This site on an ArpU family transcriptional regulator posed a problem of mixed chemistry: hydrophobic side chains that invite burial lie among charges and exposed backbone groups that need partners once water is displaced. All structures here were modeled, and every verdict on binding is a computed prediction, not a measurement.

Target sequence: MRLFEVIDPDRTAKNVADFLSGKGRYKYRGYPKLLEDEQVFGKVSSSGGDITGVHGSRHNWVEEVMIDKAHCREAISCVKDAINTCLPAQRTILKERYINGAKRGIVMQMVLIGGNDEYQDADIVARTRFAAALDKFVKARGCEDLIPPLQVWIQEWE

Starting binder: SARAYYRIVLAYYGVFGDDEELYQIAKSYKDAAKELMKNNASDEEFKKLMRQLYAEIKEVKEQQ

Folding the sequences together gives this model.
């Protein structure tokens, strides 16, 4: 008897939460890090002469910064597009609970869910849908170096 | 626990959000799993439901 592939909902959902909020093992590899890096590359590119004055290798340094910025933006677009494929309540949970850090009770009111169990169900669905959509965009756009896979699969029962 | 098995089915329901055929299958199994949870069904009943879900998913993917 061969076992089939089963998604691990708890580990997958935790990876999503930690990635979007920049916590745990995603502290230096999460979405906030991507946003920060894109801003840093933007400041370096817009400083003008400071970029060019230090080493004399103007072409390679500026081109590398612009390539890194574009790649970082592409990774950010994977995250944004993955969220945008989600249903409205799911988008609210992802953005408000995990990116913006709003308290659970506030987010429950935003999505009009009064029960804790019902909210937990909606939350796990939102995070698992996001993880699946993100993986597709990341692979399609070649951003695996910046965004690790968030889905956790178990191939065995018991 | 029954809730743990239900959460696994919920995860499949989330995963298939972008494929209408697989989404409807996962939705029907989510509803079935919720009913099993309400009735305190055995682990074997949940495992049977999940094996059925996987078989249907596999069949649909093979036709795509």

Target residues are labeled as such; all others belong to the binder. Its first helix lay along the target helix carrying D121, V125 and T128 and reached target V6 and P9, while its third helix met target F4. Each variant was built on the baseline, the best design up to that point.

## Variant 1: V15A

My reading of the prediction was that V15A strengthened binding. In helix 1, valine had rested against target A132, whereas alanine only grazed it and target I7, T128, R129 and Q151. A11 also gained contact with target I7, so the smaller side chain may have let the helix settle closer. The mutation was kept.

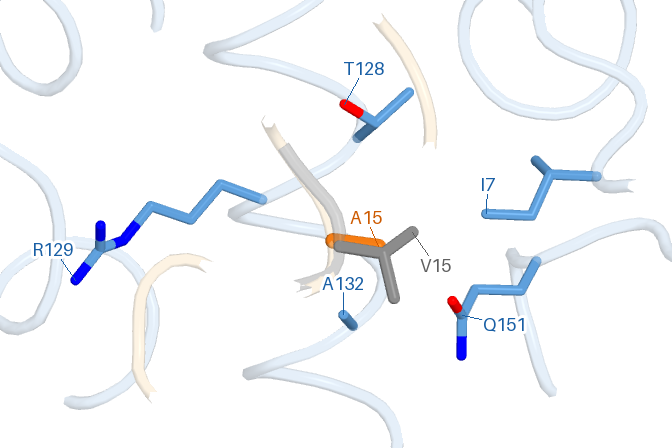
V15A near target I7, T128, R129 and A132, with the old side chain gray, the new one orange and target residues blue. Here and below, any dashes link polar atoms that lie close in one sampled model; the discussion ignores those that don't recur across predictions.

## Variant 2: Y54F

With Y54F, predicted binding went up. Without its hydroxyl, this helix 3 ring still met target F4 and V6 and added target W157, a nonpolar setting that plausibly suits phenylalanine. Y5 also reached that tryptophan and Y6 hydrogen-bonded to target D121, although L10 lost target I124 and Y12 lost target W153. V15A/Y54F became the baseline.

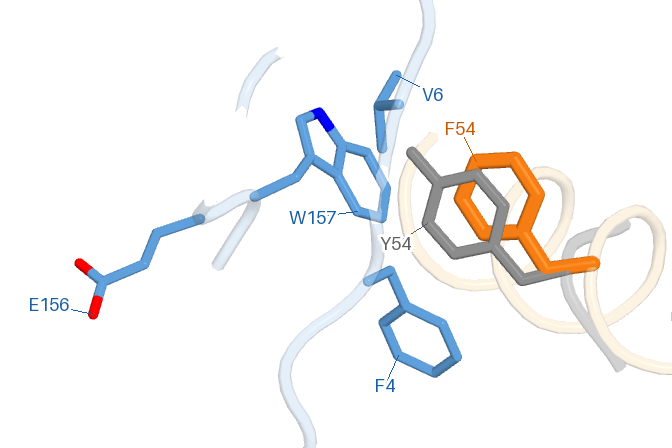
Y54F with target F4, V6 and W157.

## Variant 3: I8V/G14R/D18H

With I8V/G14R/D18H in place, the target was predicted to be engaged far worse than by the baseline. No reliable pose emerged. I8 had lain against target V6 and P9, G14 had skimmed target V125, T128 and R129, and loop residue D18 had paired with target K136. Lost packing, crowding or the missing charge could each have contributed.

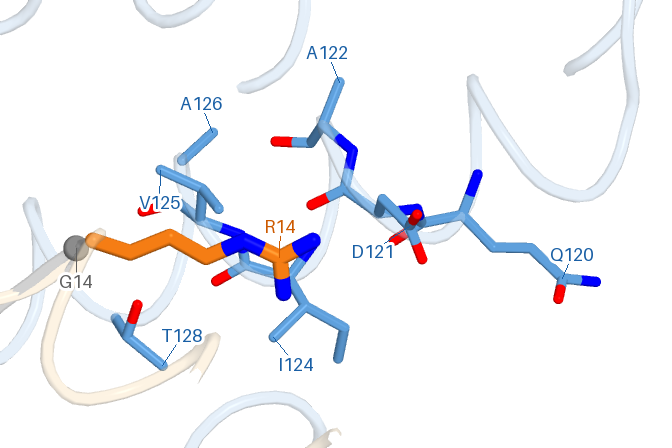
G14R laid onto the earlier design's pose, near target I124, V125 and T128.

## Variant 4: R3Y

The R3Y variant was judged about equivalent to the baseline in predicted binding. Early in helix 1, a salt bridge to target D121 gave way to a hydrogen bond and packing with target Q120. The exchange seemed an even one, and the baseline stood.

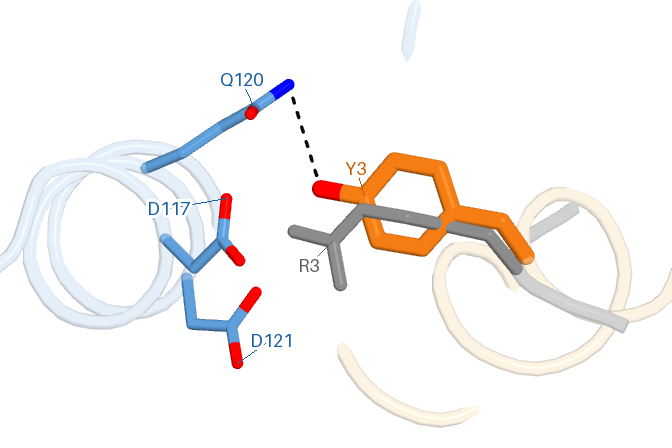
R3Y with target Q120 and D121.

## Variant 5: L49A

As I saw it, L49A was a large predicted loss. Neither side chain at this helix 3 position touched the target consistently, so the contacts offered no explanation. Leucine may have supported the binder's own fold.

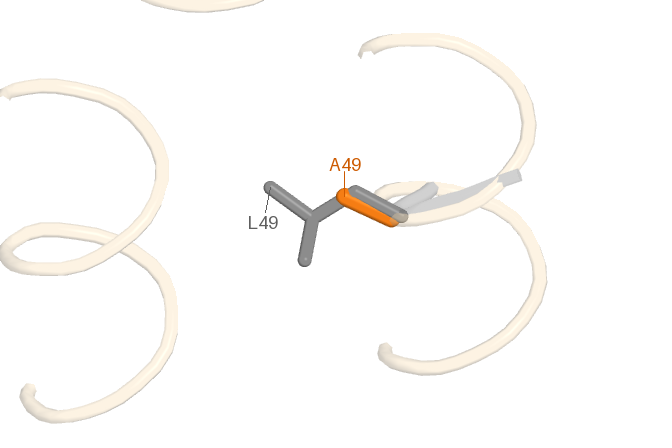
L49A, with no target residue close enough to be drawn.

## Variant 6: L10K

I took from the model that L10K greatly weakened binding. Leucine had covered target D121 and V125 from the middle of helix 1, and with lysine the complex could not be placed with confidence. Despite the nearby aspartate, burying a charge against valine was probably too costly.

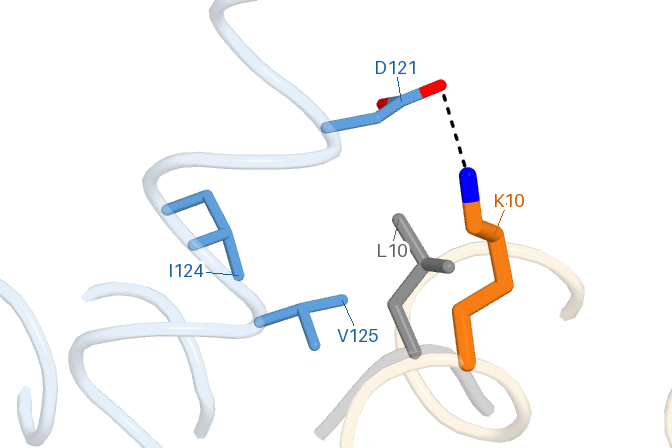
L10K with target D121, I124 and V125.

## Variant 7: Y12F

Predicted binding went down with Y12F. The helix 1 ring kept its contacts with target V6 and I7, but the hydrogen bond to the backbone of target I7 disappeared. This hydroxyl, unlike the one at position 54, apparently paid for its burial by satisfying a backbone group.

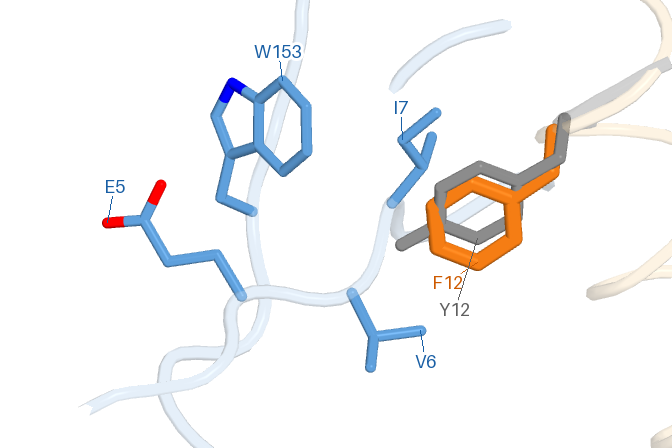
Y12F with target E5, V6, I7 and W153.

## Variant 8: G14F

Carrying G14F, the binder was expected to engage the target far worse than the baseline did. No trustworthy pose was found. Glycine had allowed helix 1 to pass close to target V125, T128 and R129, where a ring probably had no room.

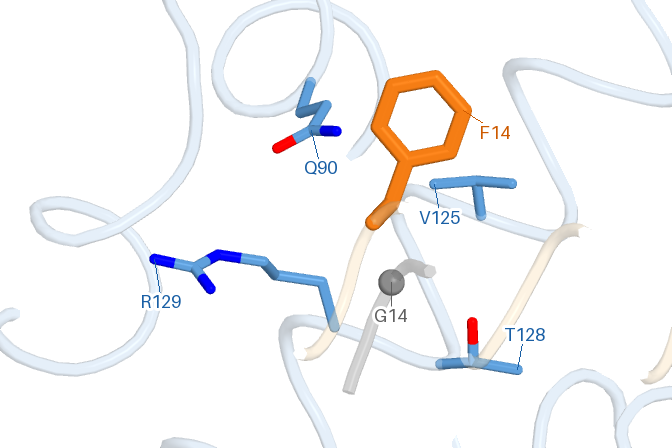
G14F with target V125, T128 and R129.

## Variant 9: I8M/K47R/F54Y

Set against the baseline, I8M/K47R/F54Y was judged far worse in predicted binding. M8 held target P9 but lost target V6. In helix 3, R47 gave up the lysine's contact with target W157, and Y54 retained only target F4. Y5 also left the tryptophan and Y12 lost its backbone bond, though L10 regained target I124. Undoing Y54F probably contributed, but the blame could not be apportioned.

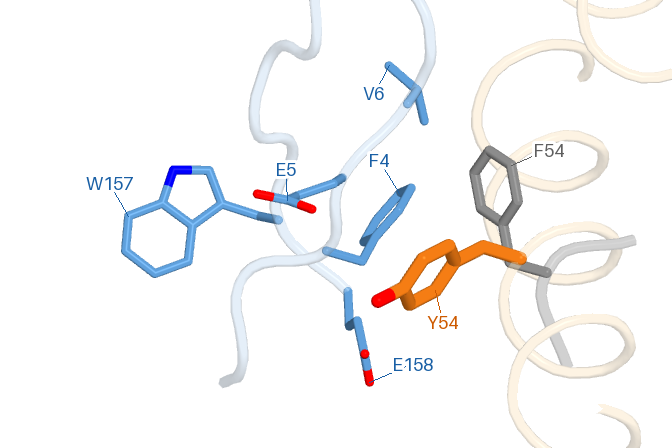
F54Y with target F4, V6 and W157.

## Variant 10: Y5W/R7K/A11L

To my eye, Y5W/R7K/A11L was a large loss for modeled binding. It yielded no dependable pose. Previously, Y5 had touched target W157, R7 had crossed target P9 and I124 to pair with target D10, and A11 had nestled among target I7, P9 and T128. I suspected crowding by leucine, but no variant isolated it.

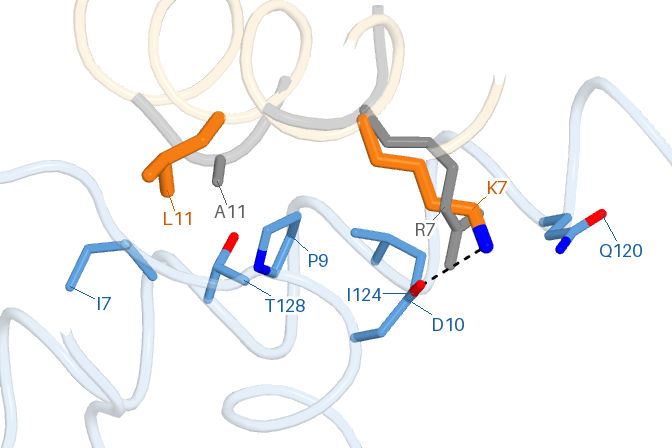
R7K and A11L with target I7, P9, D10, I124 and T128.

## Variant 11: F54H

My reading was that F54H weakened predicted binding. Histidine kept target F4 and V6 but lost target W157. Y5 also left the tryptophan and Y6 let go of target D121, while L10 picked up target I124. Like tyrosine, histidine brought polarity to a patch that seemed to prefer plain hydrocarbon.

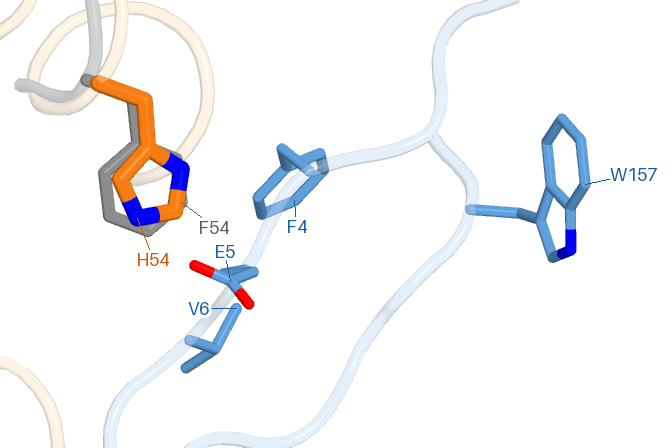
F54H with target F4, V6 and W157.

## Variant 12: R3Y/R7K/G17A

With R3Y/R7K/G17A, computed binding rose. Y3 leaned on target Q120 and replaced the salt bridge to target D121 with a hydrogen bond. K7 preserved arginine's contacts with target P9, D10 and I124. In the loop, A17 traded glycine's backbone hydrogen bond to target R129 for packing against it. I8 gained target W157 and L10 gained target I124, while Y6 released target D121.

R3Y alone had made little difference, so the gain presumably needed at least one of its companions. All three mutations entered the baseline.

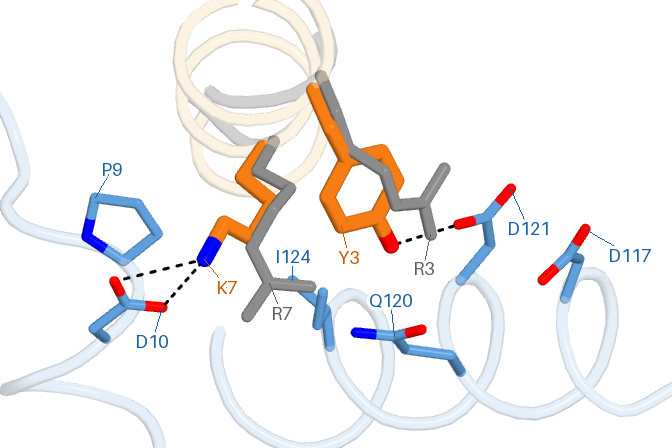
R7K and R3Y with target P9, D10, Q120, D121 and I124.

## Variant 13: G14R

With G14R in place, modeled engagement of the target was far worse than the baseline's. No credible pose remained. As with phenylalanine, the likely cause was bulk where glycine had just brushed the target helix, perhaps compounded by repulsion from target R129. This mutation alone might have accounted for variant 3.

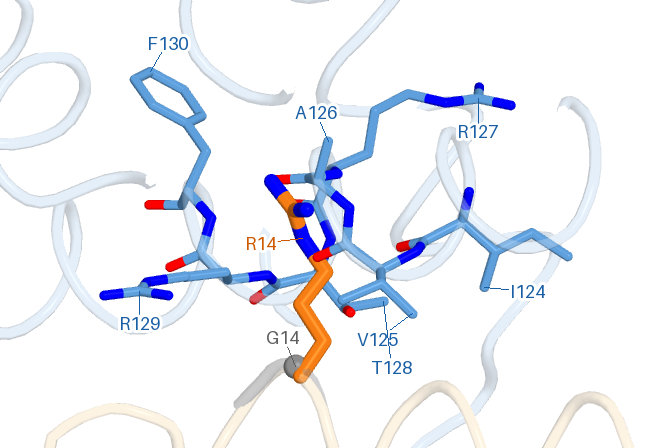
G14R laid onto the earlier design's pose, near target V125, T128 and R129.

## Variant 14: N40G

The N40G variant's predicted binding was judged about the same as the baseline's. This loop position made no lasting target contact with either residue and seemed to tolerate the added flexibility. The mutation was not kept.

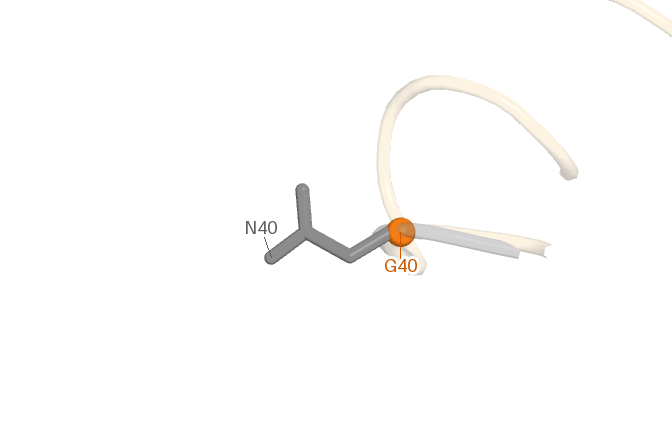
N40G, with no target residue near enough to be shown.

## Variant 15: Y3V

As I read it, Y3V was a large predicted loss. Valine reached neither target Q120 nor target D121. Y6 took over the aspartate, but Y5 and I8 lost target W157, and L10 lost target I124. Since arginine and tyrosine had both served here, the position seemed to need length and a hydrogen-bond donor.

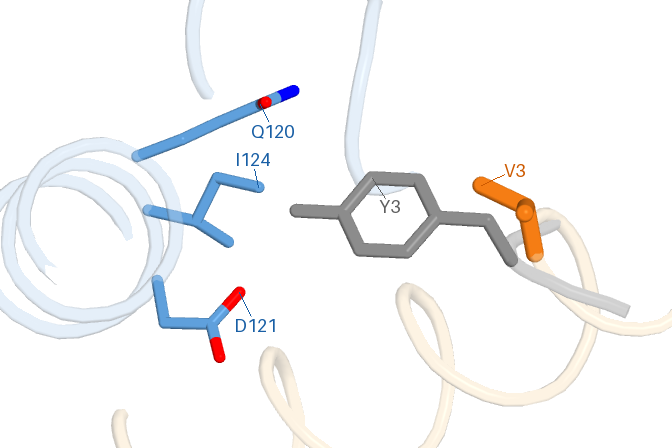
Y3V with target Q120, D121 and I124.

## Variant 16: K7R/A11G/Y12F

The model suggested to me that K7R/A11G/Y12F greatly weakened binding. R7 kept the salt bridge to target D10 but no longer lay against target P9 and I124. G11 exchanged the methyl group's contacts with target I7, P9 and T128 for a backbone hydrogen bond to that threonine. F12 lost the bonds to the backbone of target E5 and I7, and Y3 slipped off target Q120. Y12F had already looked unfavorable alone, but the individual shares here were unresolved.

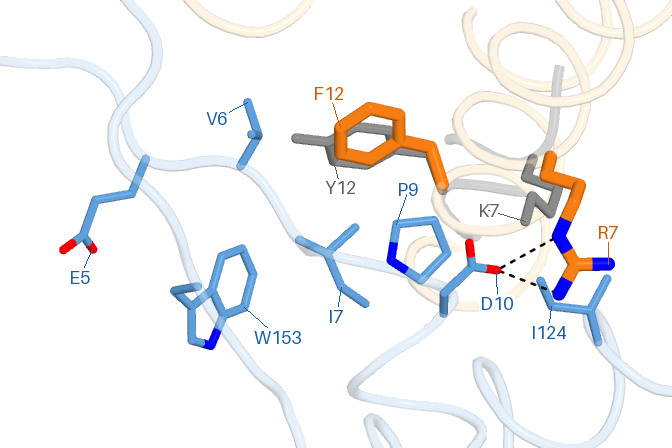
Y12F and K7R with target E5, V6, I7, P9 and D10.

## Variant 17: L10K

On this baseline, L10K sent predicted binding sharply down. Leucine had been covering target I124 as well as target D121 and V125, and lysine again left no convincing pose. The repeat supported a need for a nonpolar side chain here.

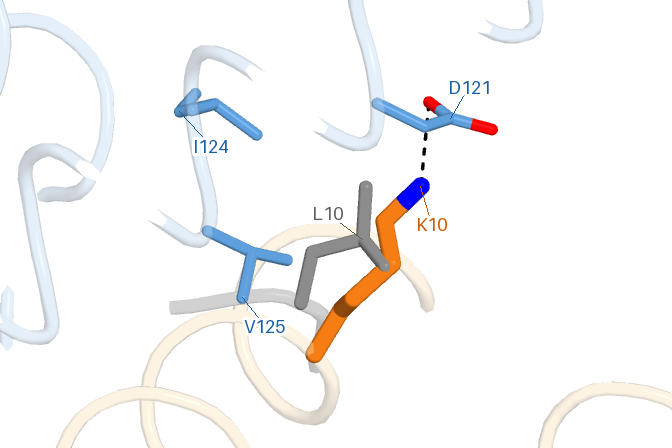
L10K beside target D121, I124 and V125.

## What the predictions favored

The best design was variant 12, carrying R3Y/R7K/V15A/G17A/Y54F. It had a confidently modeled interface and was predicted to bind far better than the starting binder.

Final binder: SAYAYYKIVLAYYGAFADDEELYQIAKSYKDAAKELMKNNASDEEFKKLMRQLFAEIKEVKEQQ

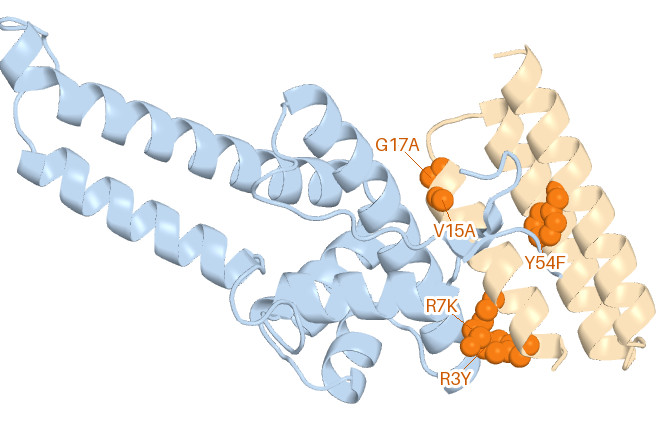
The whole final complex, with the target pale blue, the binder pale orange and side chains that differ from the start as orange spheres.

The predictions favored a closely fitting first helix, with leucine at 10 against target I124 and V125, glycine at 14 and alanine at 15. Alanine also appeared to suit position 11, though it was only changed alongside other residues. Position 54 did best with phenylalanine, which shared target W157 with Y5, I8 and M50.

Among polar groups, the models favored the Y12 hydroxyl against the target backbone and a long hydrogen-bond donor at 3, near target Q120 and D121. K7 and D18 formed salt bridges with target D10 and K136, although neither was tested alone. The changes to avoid, by these predictions, were bulk at 14, positive charge at 10, a polar ring at 54, loss of the hydroxyl at 12, and shortening of the side chain at 3 or 49, even though L49 made no steady contact with the target.